Q: The target is a RelE/ParE family toxin of a type II toxin-antitoxin system from Alphaproteobacteria.

Target sequence: MAKSRLEWREAARADLLAIVDYISDDNPDAALALLDDVEAKATQLVDNPKMYQAGRVAGTREMLVRKSYIVVYAEDARAVTILRVLHAAQMWPR

Starting antibody Fv, numbered sequentially along each chain: VH: QVQLVESGAEVKKPGSSVKVSCKASGGYLVLLTLSWVRQAPGQGPEWMGGIIPFLGEEKYAPKFQGRVTITADDFAGTVYMELSSLRSEDTAMYYCAKIRYVGGSLTHTVWGKGTTVTVSS VL: QSVLTQPPSVSAAPGQKVTISCSGSSSNIRDNGVSWYQQLPGTAPKLLIYDNSKRPSGIPDRFSGSKSGTSATLGITGLQTGDEADYYCGTRDENQILAIVFGGGTKLTVL

Predicted complex (target, then binder):
Amino acid sequence: MAKSRLEWREAARADLLAIVDYISDDNPDAALALLDDVEAKATQLVDNPKMYQAGRVAGTREMLVRKSYIVVYAEDARAVTILRVLHAAQMWPR
Amino acid sequence: QVQLVESGAEVKKPGSSVKVSCKASGGYLVLLTLSWVRQAPGQGPEWMGGIIPFLGEEKYAPKFQGRVTITADDFAGTVYMELSSLRSEDTAMYYCAKIRYVGGSLTHTVWGKGTTVTVSS
Amino acid sequence: QSVLTQPPSVSAAPGQKVTISCSGSSSNIRDNGVSWYQQLPGTAPKLLIYDNSKRPSGIPDRFSGSKSGTSATLGITGLQTGDEADYYCGTRDENQILAIVFGGGTKLTVL
Repeated sequence: MAKSRLEWREAARADLLAIVDYISDDNPDAALALLDDVEAKATQLVDNPKMYQAGRVAGTREMLVRKSYIVVYAEDARAVTILRVLHAAQMWPR
Repeated sequence: QVQLVESGAEVKKPGSSVKVSCKASGGYLVLLTLSWVRQAPGQGPEWMGGIIPFLGEEKYAPKFQGRVTITADDFAGTVYMELSSLRSEDTAMYYCAKIRYVGGSLTHTVWGKGTTVTVSS
Repeated sequence: QSVLTQPPSVSAAPGQKVTISCSGSSSNIRDNGVSWYQQLPGTAPKLLIYDNSKRPSGIPDRFSGSKSGTSATLGITGLQTGDEADYYCGTRDENQILAIVFGGGTKLTVL
């Protein structure tokens, strides 16, 4: 059987773009490190989709990335779908 | 900070193609959202399309879908825009520009100086 | 042609104020942040206003922006002859990650 696909919802892609854009203006090395960590952890989800606890929304799970980002995802037999990437409020507005 | 430099001006015949480059310096291309905007003489800017290298995503304005291709070469730090089947109406100044996501908006914060493409027989 | 509608020209005397409108729709101006650009003759556009009303560093507070419904407005007070330029609005279209539209531009004449 083929392994689960990793899929990103449009909203999650927009979330990641906004976060990376915010960080990279001041600290491009930190932005690259965030991208690497997200990719590595999301790849692990393909092999172990139930690795993290059930999320606040029914049918979702939540994966912590770095200290302050939460990746919200859903999984089924075919795919892991990244739904949102959330950040701590204190790290976003100046 | 980030600087954007387009390739030199070009004169092309109708029916041919042009490939314009945009060299980004002062940052990592993979982190940049870039767009191509053109401006015909005496007219306003017209968004052609854009690219987000770290997402592997390109988007094109409906008017240009099928004629424009935007690609990135991360090693060269360069984004390319190729426009095919050129017509005289494609004569314009072509800009690459950096887009920021600020407060839920997409904003062109850094512009190249532009490069002219002239299509004449 | 332009998805966003601007008046083709406006004029006012030095020291006066002027507003430039930008009309769109729910899928662009209402739901997304609006930016404004100044283009002096022979130059690339320059950002004046982002996220409806915010100014980048270096832009004086006599430039202002606002939005109501599907319409956005650029305000310029204390007009100077150096403000004579073309002005464009821009915004994201729909909730797609990357889709952008511009207005057709407004030529400001200071007389």

A: Every structure here, and every verdict on whether binding rises, falls or holds, is computed rather than measured.

Q: What does heavy-chain p.Arg100Lys do in CDR-H3?

A: Predicted affinity is about the same, so the starting design remains the template. Arginine lies against target Asp21 and Asp25 and forms salt bridges with them, while lysine reaches only Asp25. Keeping a positive charge beside these acids may be enough.

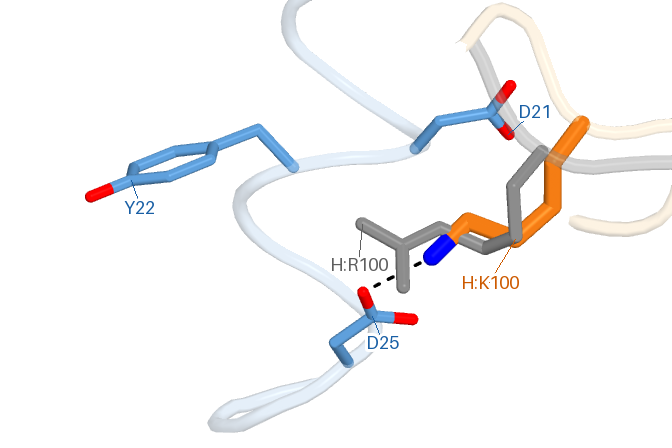
Heavy-chain p.Arg100Lys near target Asp21, Tyr22 and Asp25, with the old side chain gray, the new one orange and target residues blue. Throughout, dashed lines are the polar contacts of just the one model drawn; some don't hold up in repeat predictions, and the text doesn't count them.

Q: And next door, heavy-chain p.Tyr101Thr?

A: The mutant comes out level in the prediction and is not kept. Threonine gives up tyrosine's packing against target Ala18 and Asp21, but retains the Leu17 contact and the backbone hydrogen bond to Asp21. An added hydrogen bond to Asp21 may offset the missing ring.

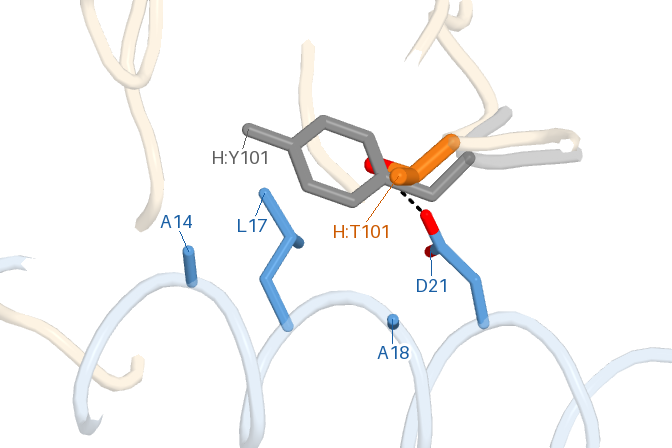
Heavy-chain p.Tyr101Thr with target Ala14, Leu17, Ala18 and Asp21.

Q: How does light-chain p.Ile97Leu fare in CDR-L3?

A: It is expected to enhance affinity and becomes the template. Isoleucine touches target Glu10, Arg13, Ala14 and Leu17, with a backbone hydrogen bond to Glu10. Leucine keeps just the Ala14 and Leu17 packing, so the contacts do not explain the gain.

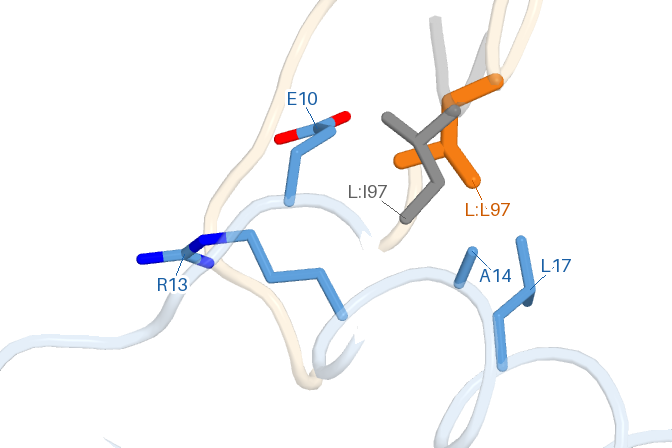
Light-chain p.Ile97Leu with target Glu10, Arg13, Ala14 and Leu17.

Q: What about heavy-chain p.Ile52Leu + p.Tyr101Phe, in CDR-H2 and CDR-H3?

A: The pair is predicted to destabilize the complex and is dropped. Leucine still meets target Leu17, as isoleucine does. Phenylalanine trades packing on target Asp21 for Ala14, keeping its Leu17 and Ala18 contacts and backbone hydrogen bond. These modest changes single out neither swap.

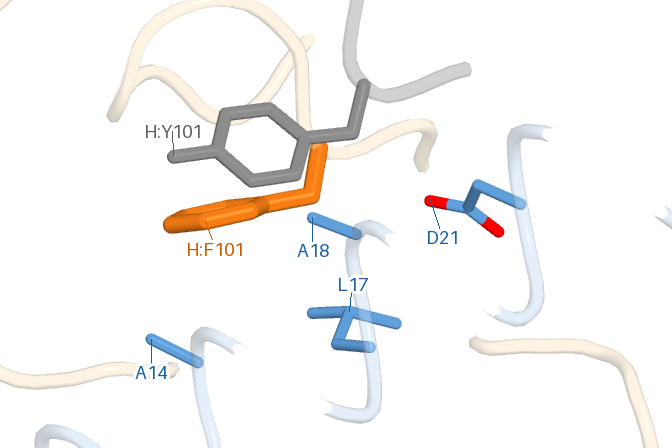
Heavy-chain p.Tyr101Phe with target Ala14, Leu17, Ala18 and Asp21.

Q: And heavy-chain p.Tyr28Trp + p.Ile52Val, in CDR-H1 and CDR-H2?

A: This is expected to be a weaker binder than the template. Tryptophan keeps target Leu32 but loses tyrosine's contact with Pro28 and its hydrogen bond to Asp29. The shorter valine only grazes target Leu17. Either loss could be responsible.

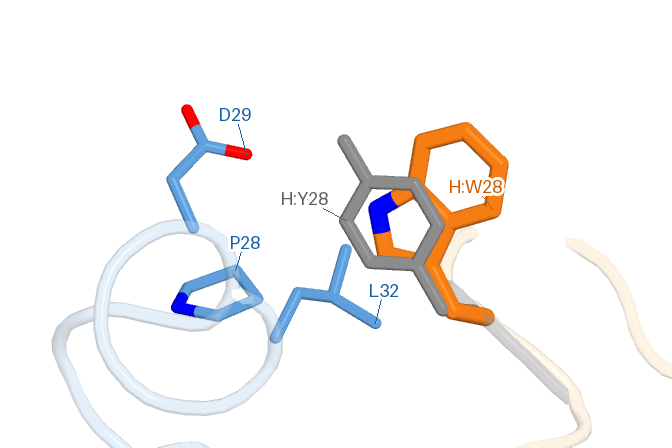
Heavy-chain p.Tyr28Trp with target Pro28, Asp29 and Leu32.

Q: What happens when heavy-chain p.Glu57Arg reverses a charge in CDR-H2?

A: Affinity is expected to hold, and the template stays. Glutamate pairs with target Arg13 but sits near the like-charged Glu10. Arginine pairs with Glu10 but sits near Arg13. Either charge meets both attraction and repulsion, which probably explains the tie.

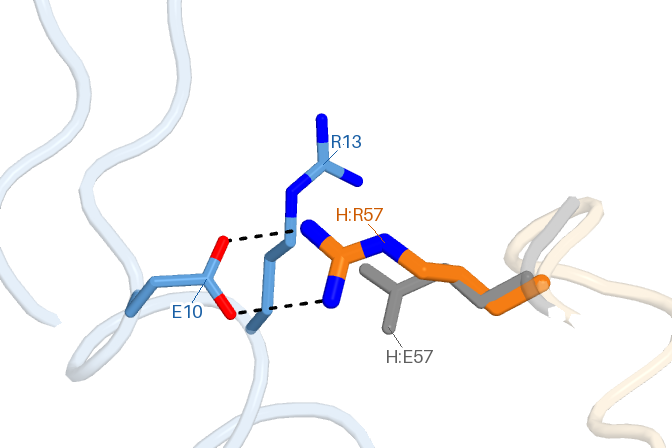
Heavy-chain p.Glu57Arg with target Glu10 and Arg13.

Q: In the same loop, what does heavy-chain p.Leu55Phe do?

A: It is predicted to stabilize the complex and is carried forward. Leucine only brushes target Arg13, Leu16 and Leu17, whereas the ring settles against Trp8, Arg13 and Leu17, apparently filling spare room. Neighbors shift too: heavy-chain Val30 gains target Leu35, while heavy-chain Phe54 loses Leu17 and Val20.

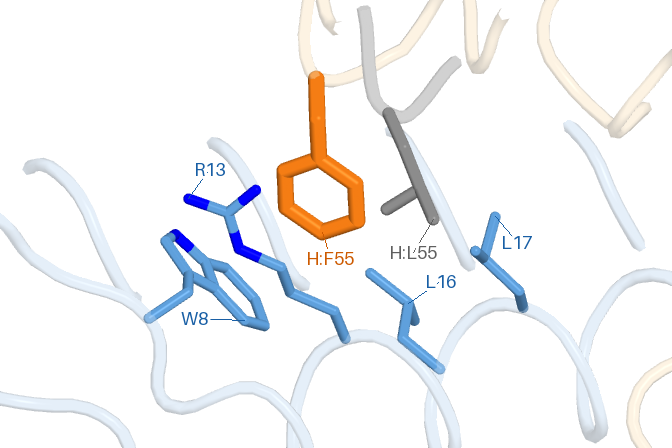
Heavy-chain p.Leu55Phe with target Trp8, Arg13, Leu16 and Leu17.

Q: How about heavy-chain p.Thr33Val + light-chain p.Gln96Asn, in CDR-H1 and CDR-L3?

A: The mutant comes out ahead in the prediction, and both swaps join the template. Valine replaces threonine's hydroxyl with a methyl, turning a glancing contact with hydrophobic target Leu17 into real packing. Asparagine, like glutamine, scarcely reaches target Glu10, but light-chain Arg92 now forms a salt bridge with that acid and light-chain Leu97 rests against it. Either swap could contribute.

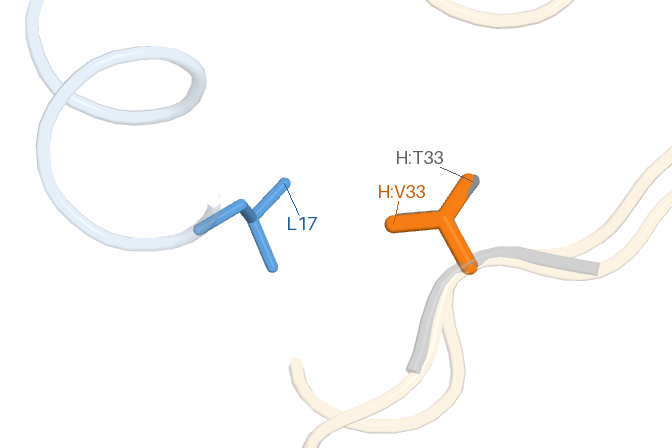
Heavy-chain p.Thr33Val with target Leu17.

Q: What comes of heavy-chain p.Ile52Val + light-chain p.Asn95Tyr?

A: Together they are expected to reduce affinity, so neither is kept. Valine maintains the target Leu17 contact this time. In CDR-L3, tyrosine loses asparagine's faint touch on target Glu10, and light-chain Leu97 comes away from Arg13 and Ala14. The loop may be disturbed, though the valine cannot be excluded as a cause.

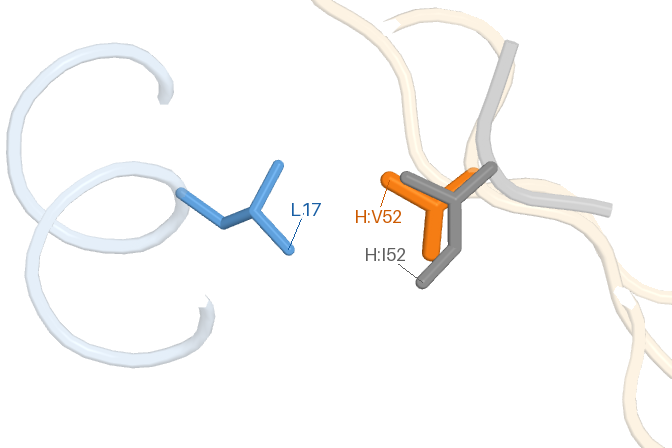
Heavy-chain p.Ile52Val with target Leu17.

Q: And heavy-chain p.Arg100His?

A: It falls behind the template in the prediction. Histidine touches and hydrogen-bonds to target Asp21, but the salt bridges to Asp21 and Asp25 disappear. Since lysine is tolerated in the earlier template, histidine's shorter reach and mostly neutral state are the likely problem.

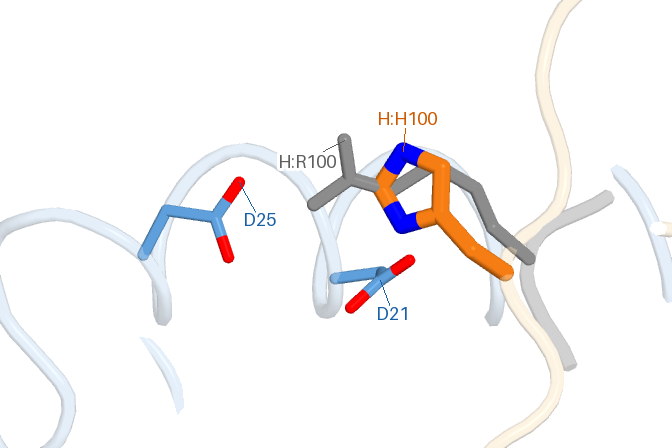
Heavy-chain p.Arg100His with target Asp21 and Asp25.

Q: What does heavy-chain p.Phe55Trp do?

A: A weaker binder is expected, so phenylalanine stays. Tryptophan keeps target Arg13 and Leu17 and adds a hydrogen bond to Glu39, but leaves Trp8. Heavy-chain Tyr28 also loses target Leu32, and heavy-chain Val30 and Leu31 lose Leu35. The site seems to fit phenylalanine, with leucine underfilling it and tryptophan unsettling nearby packing.

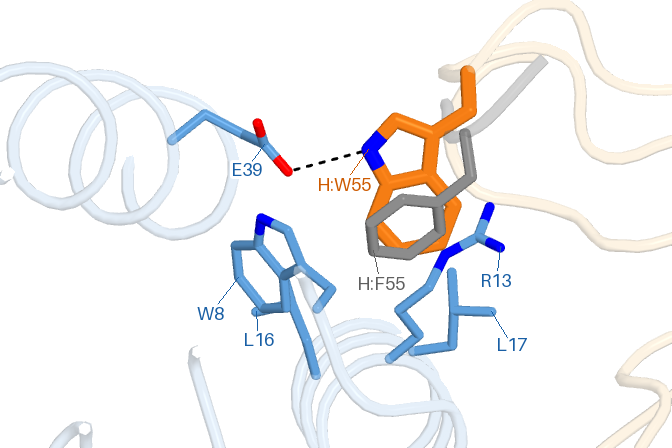
Heavy-chain p.Phe55Trp with target Trp8, Arg13, Leu16, Leu17 and Glu39.

Q: What about heavy-chain p.Lys98His + light-chain p.Asn95His, in CDR-H3 and CDR-L3?

A: They are predicted to destabilize the complex and are discarded. Lysine's salt bridge to target Asp21 becomes a hydrogen bond, and the light-chain histidine finds no lasting contact where asparagine skims target Glu10. The lost charge is a plausible cause, but neither swap is tested alone.

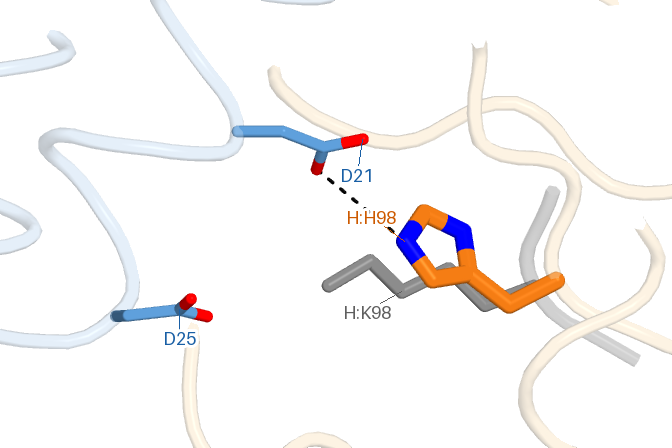
Heavy-chain p.Lys98His with target Asp21 and Asp25.

Q: How does heavy-chain p.Phe54Leu fare in CDR-H2?

A: It is expected to reduce affinity, leaving the template as it is. Phenylalanine spans target Leu16, Leu35 and Glu39, while leucine reaches only Leu35. Hydrophobicity alone seems insufficient without the ring's breadth.

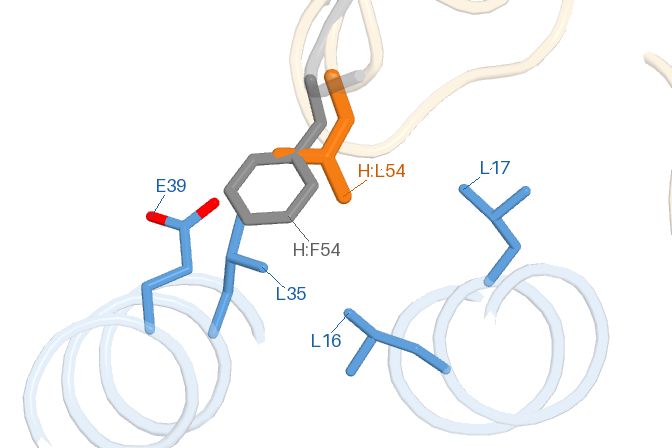
Heavy-chain p.Phe54Leu with target Leu16, Leu17, Leu35 and Glu39.

Q: And heavy-chain p.Ile52Gly + light-chain p.Leu97Glu?

A: This mutant comes out far behind in the prediction and is dropped. Glycine has no side chain to meet target Leu17. Glutamate loses leucine's hold on target Glu10, Arg13 and Ala14, perhaps repelled by Glu10. Heavy-chain Phe55 also parts from Trp8 and Arg13, and heavy-chain Glu57 loses its Arg13 salt bridge. The damage spreads widely and cannot be assigned to one swap.

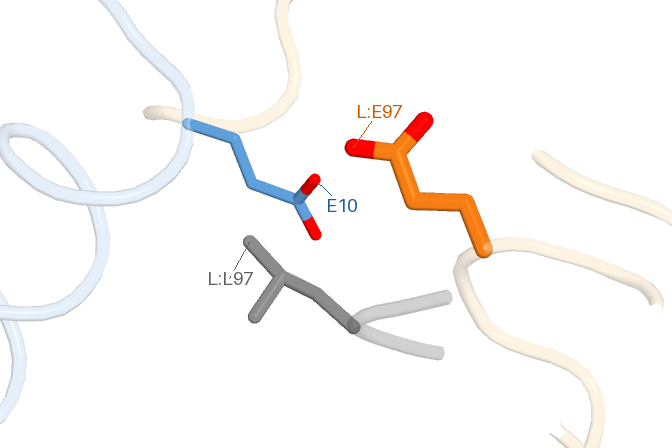
Light-chain p.Leu97Glu with target Glu10, the old binder superimposed on the new pose.

Q: What does heavy-chain p.Phe54Tyr change?

A: Predicted affinity is essentially unchanged, and phenylalanine stays. Tyrosine preserves the packing on target Leu16, Leu35 and Glu39 and adds a hydrogen bond to Glu39. The ring appears to be what matters; the new bond may only repay the cost of stripping water from the polar groups.

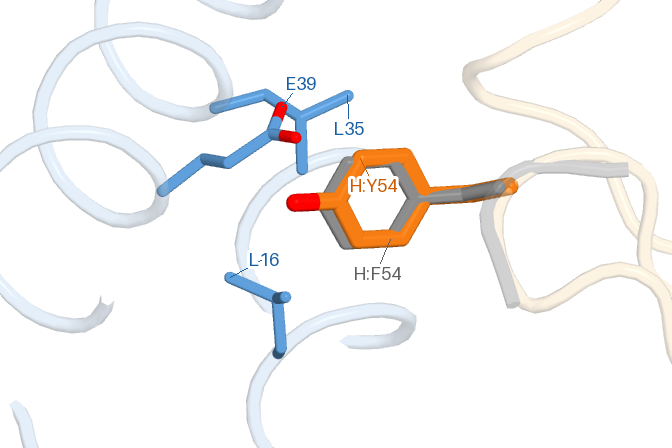
Heavy-chain p.Phe54Tyr with target Leu16, Leu35 and Glu39.

Q: And heavy-chain p.Val30Ile in CDR-H1?

A: It ties with the template in the prediction and is not adopted. Both side chains rest against target Leu35, and the extra carbon finds no new partner.

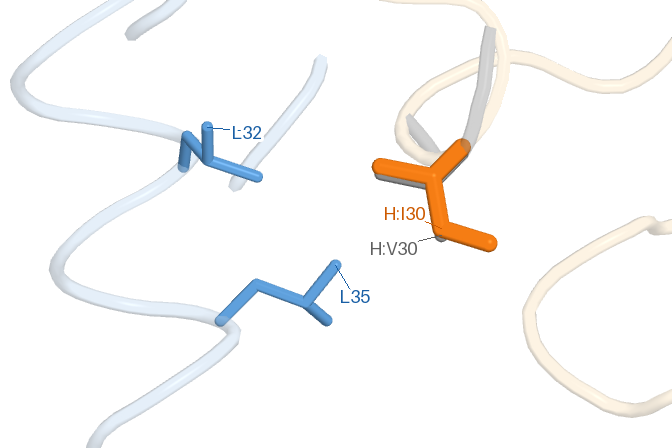
Heavy-chain p.Val30Ile with target Leu32 and Leu35.

Q: Which design is best overall?

A: The template carrying heavy-chain p.Thr33Val + p.Leu55Phe and light-chain p.Gln96Asn + p.Ile97Leu. It is expected to be a much stronger binder than the start, and its interface is modelled with confidence.

Final sequence: VH: QVQLVESGAEVKKPGSSVKVSCKASGGYLVLLVLSWVRQAPGQGPEWMGGIIPFFGEEKYAPKFQGRVTITADDFAGTVYMELSSLRSEDTAMYYCAKIRYVGGSLTHTVWGKGTTVTVSS VL: QSVLTQPPSVSAAPGQKVTISCSGSSSNIRDNGVSWYQQLPGTAPKLLIYDNSKRPSGIPDRFSGSKSGTSATLGITGLQTGDEADYYCGTRDENNLLAIVFGGGTKLTVL

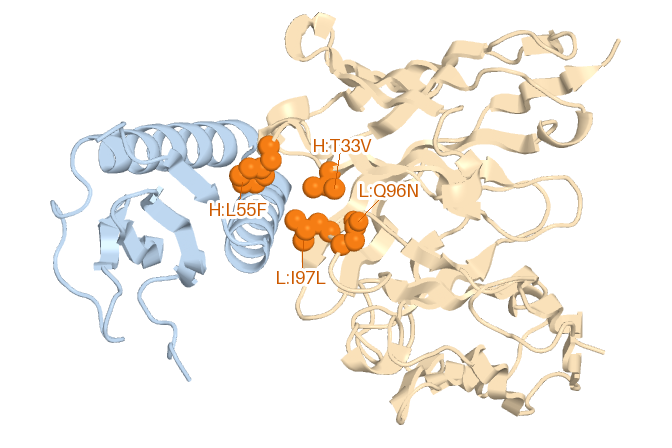
The whole final complex, with the target pale blue, the binder pale orange and side chains that differ from the start as orange spheres.

Q: What does this target want from a binder?

A: The predictions favor well-fitted hydrophobic side chains on its helical face. Heavy-chain Val33 and Ile52 cover target Leu17, and heavy-chain Phe55 joins them while reaching Trp8 and Arg13. Heavy-chain position 54 suits phenylalanine or tyrosine against target Leu16, Leu35 and Glu39. Heavy-chain Tyr28, Leu31 and valine or isoleucine at 30 cover the stretch from target Pro28 to Leu35. At light-chain position 97, beside target Ala14, leucine is preferred to isoleucine.

The predictions also favor positive charge facing the target's acids: heavy-chain Lys98 at Asp21, arginine or lysine at heavy-chain 100 near Asp25, and light-chain Arg92 at Glu10. Heavy-chain 57 accepts either charge, and heavy-chain 101 tolerates threonine.

They argue against leucine at heavy-chain 54, tryptophan at 55 and histidine at 100. With less certainty, because these swaps come only in pairs, they also discourage replacing heavy-chain Tyr28, Ile52 or Lys98, enlarging light-chain Asn95, or putting an acid at light-chain 97.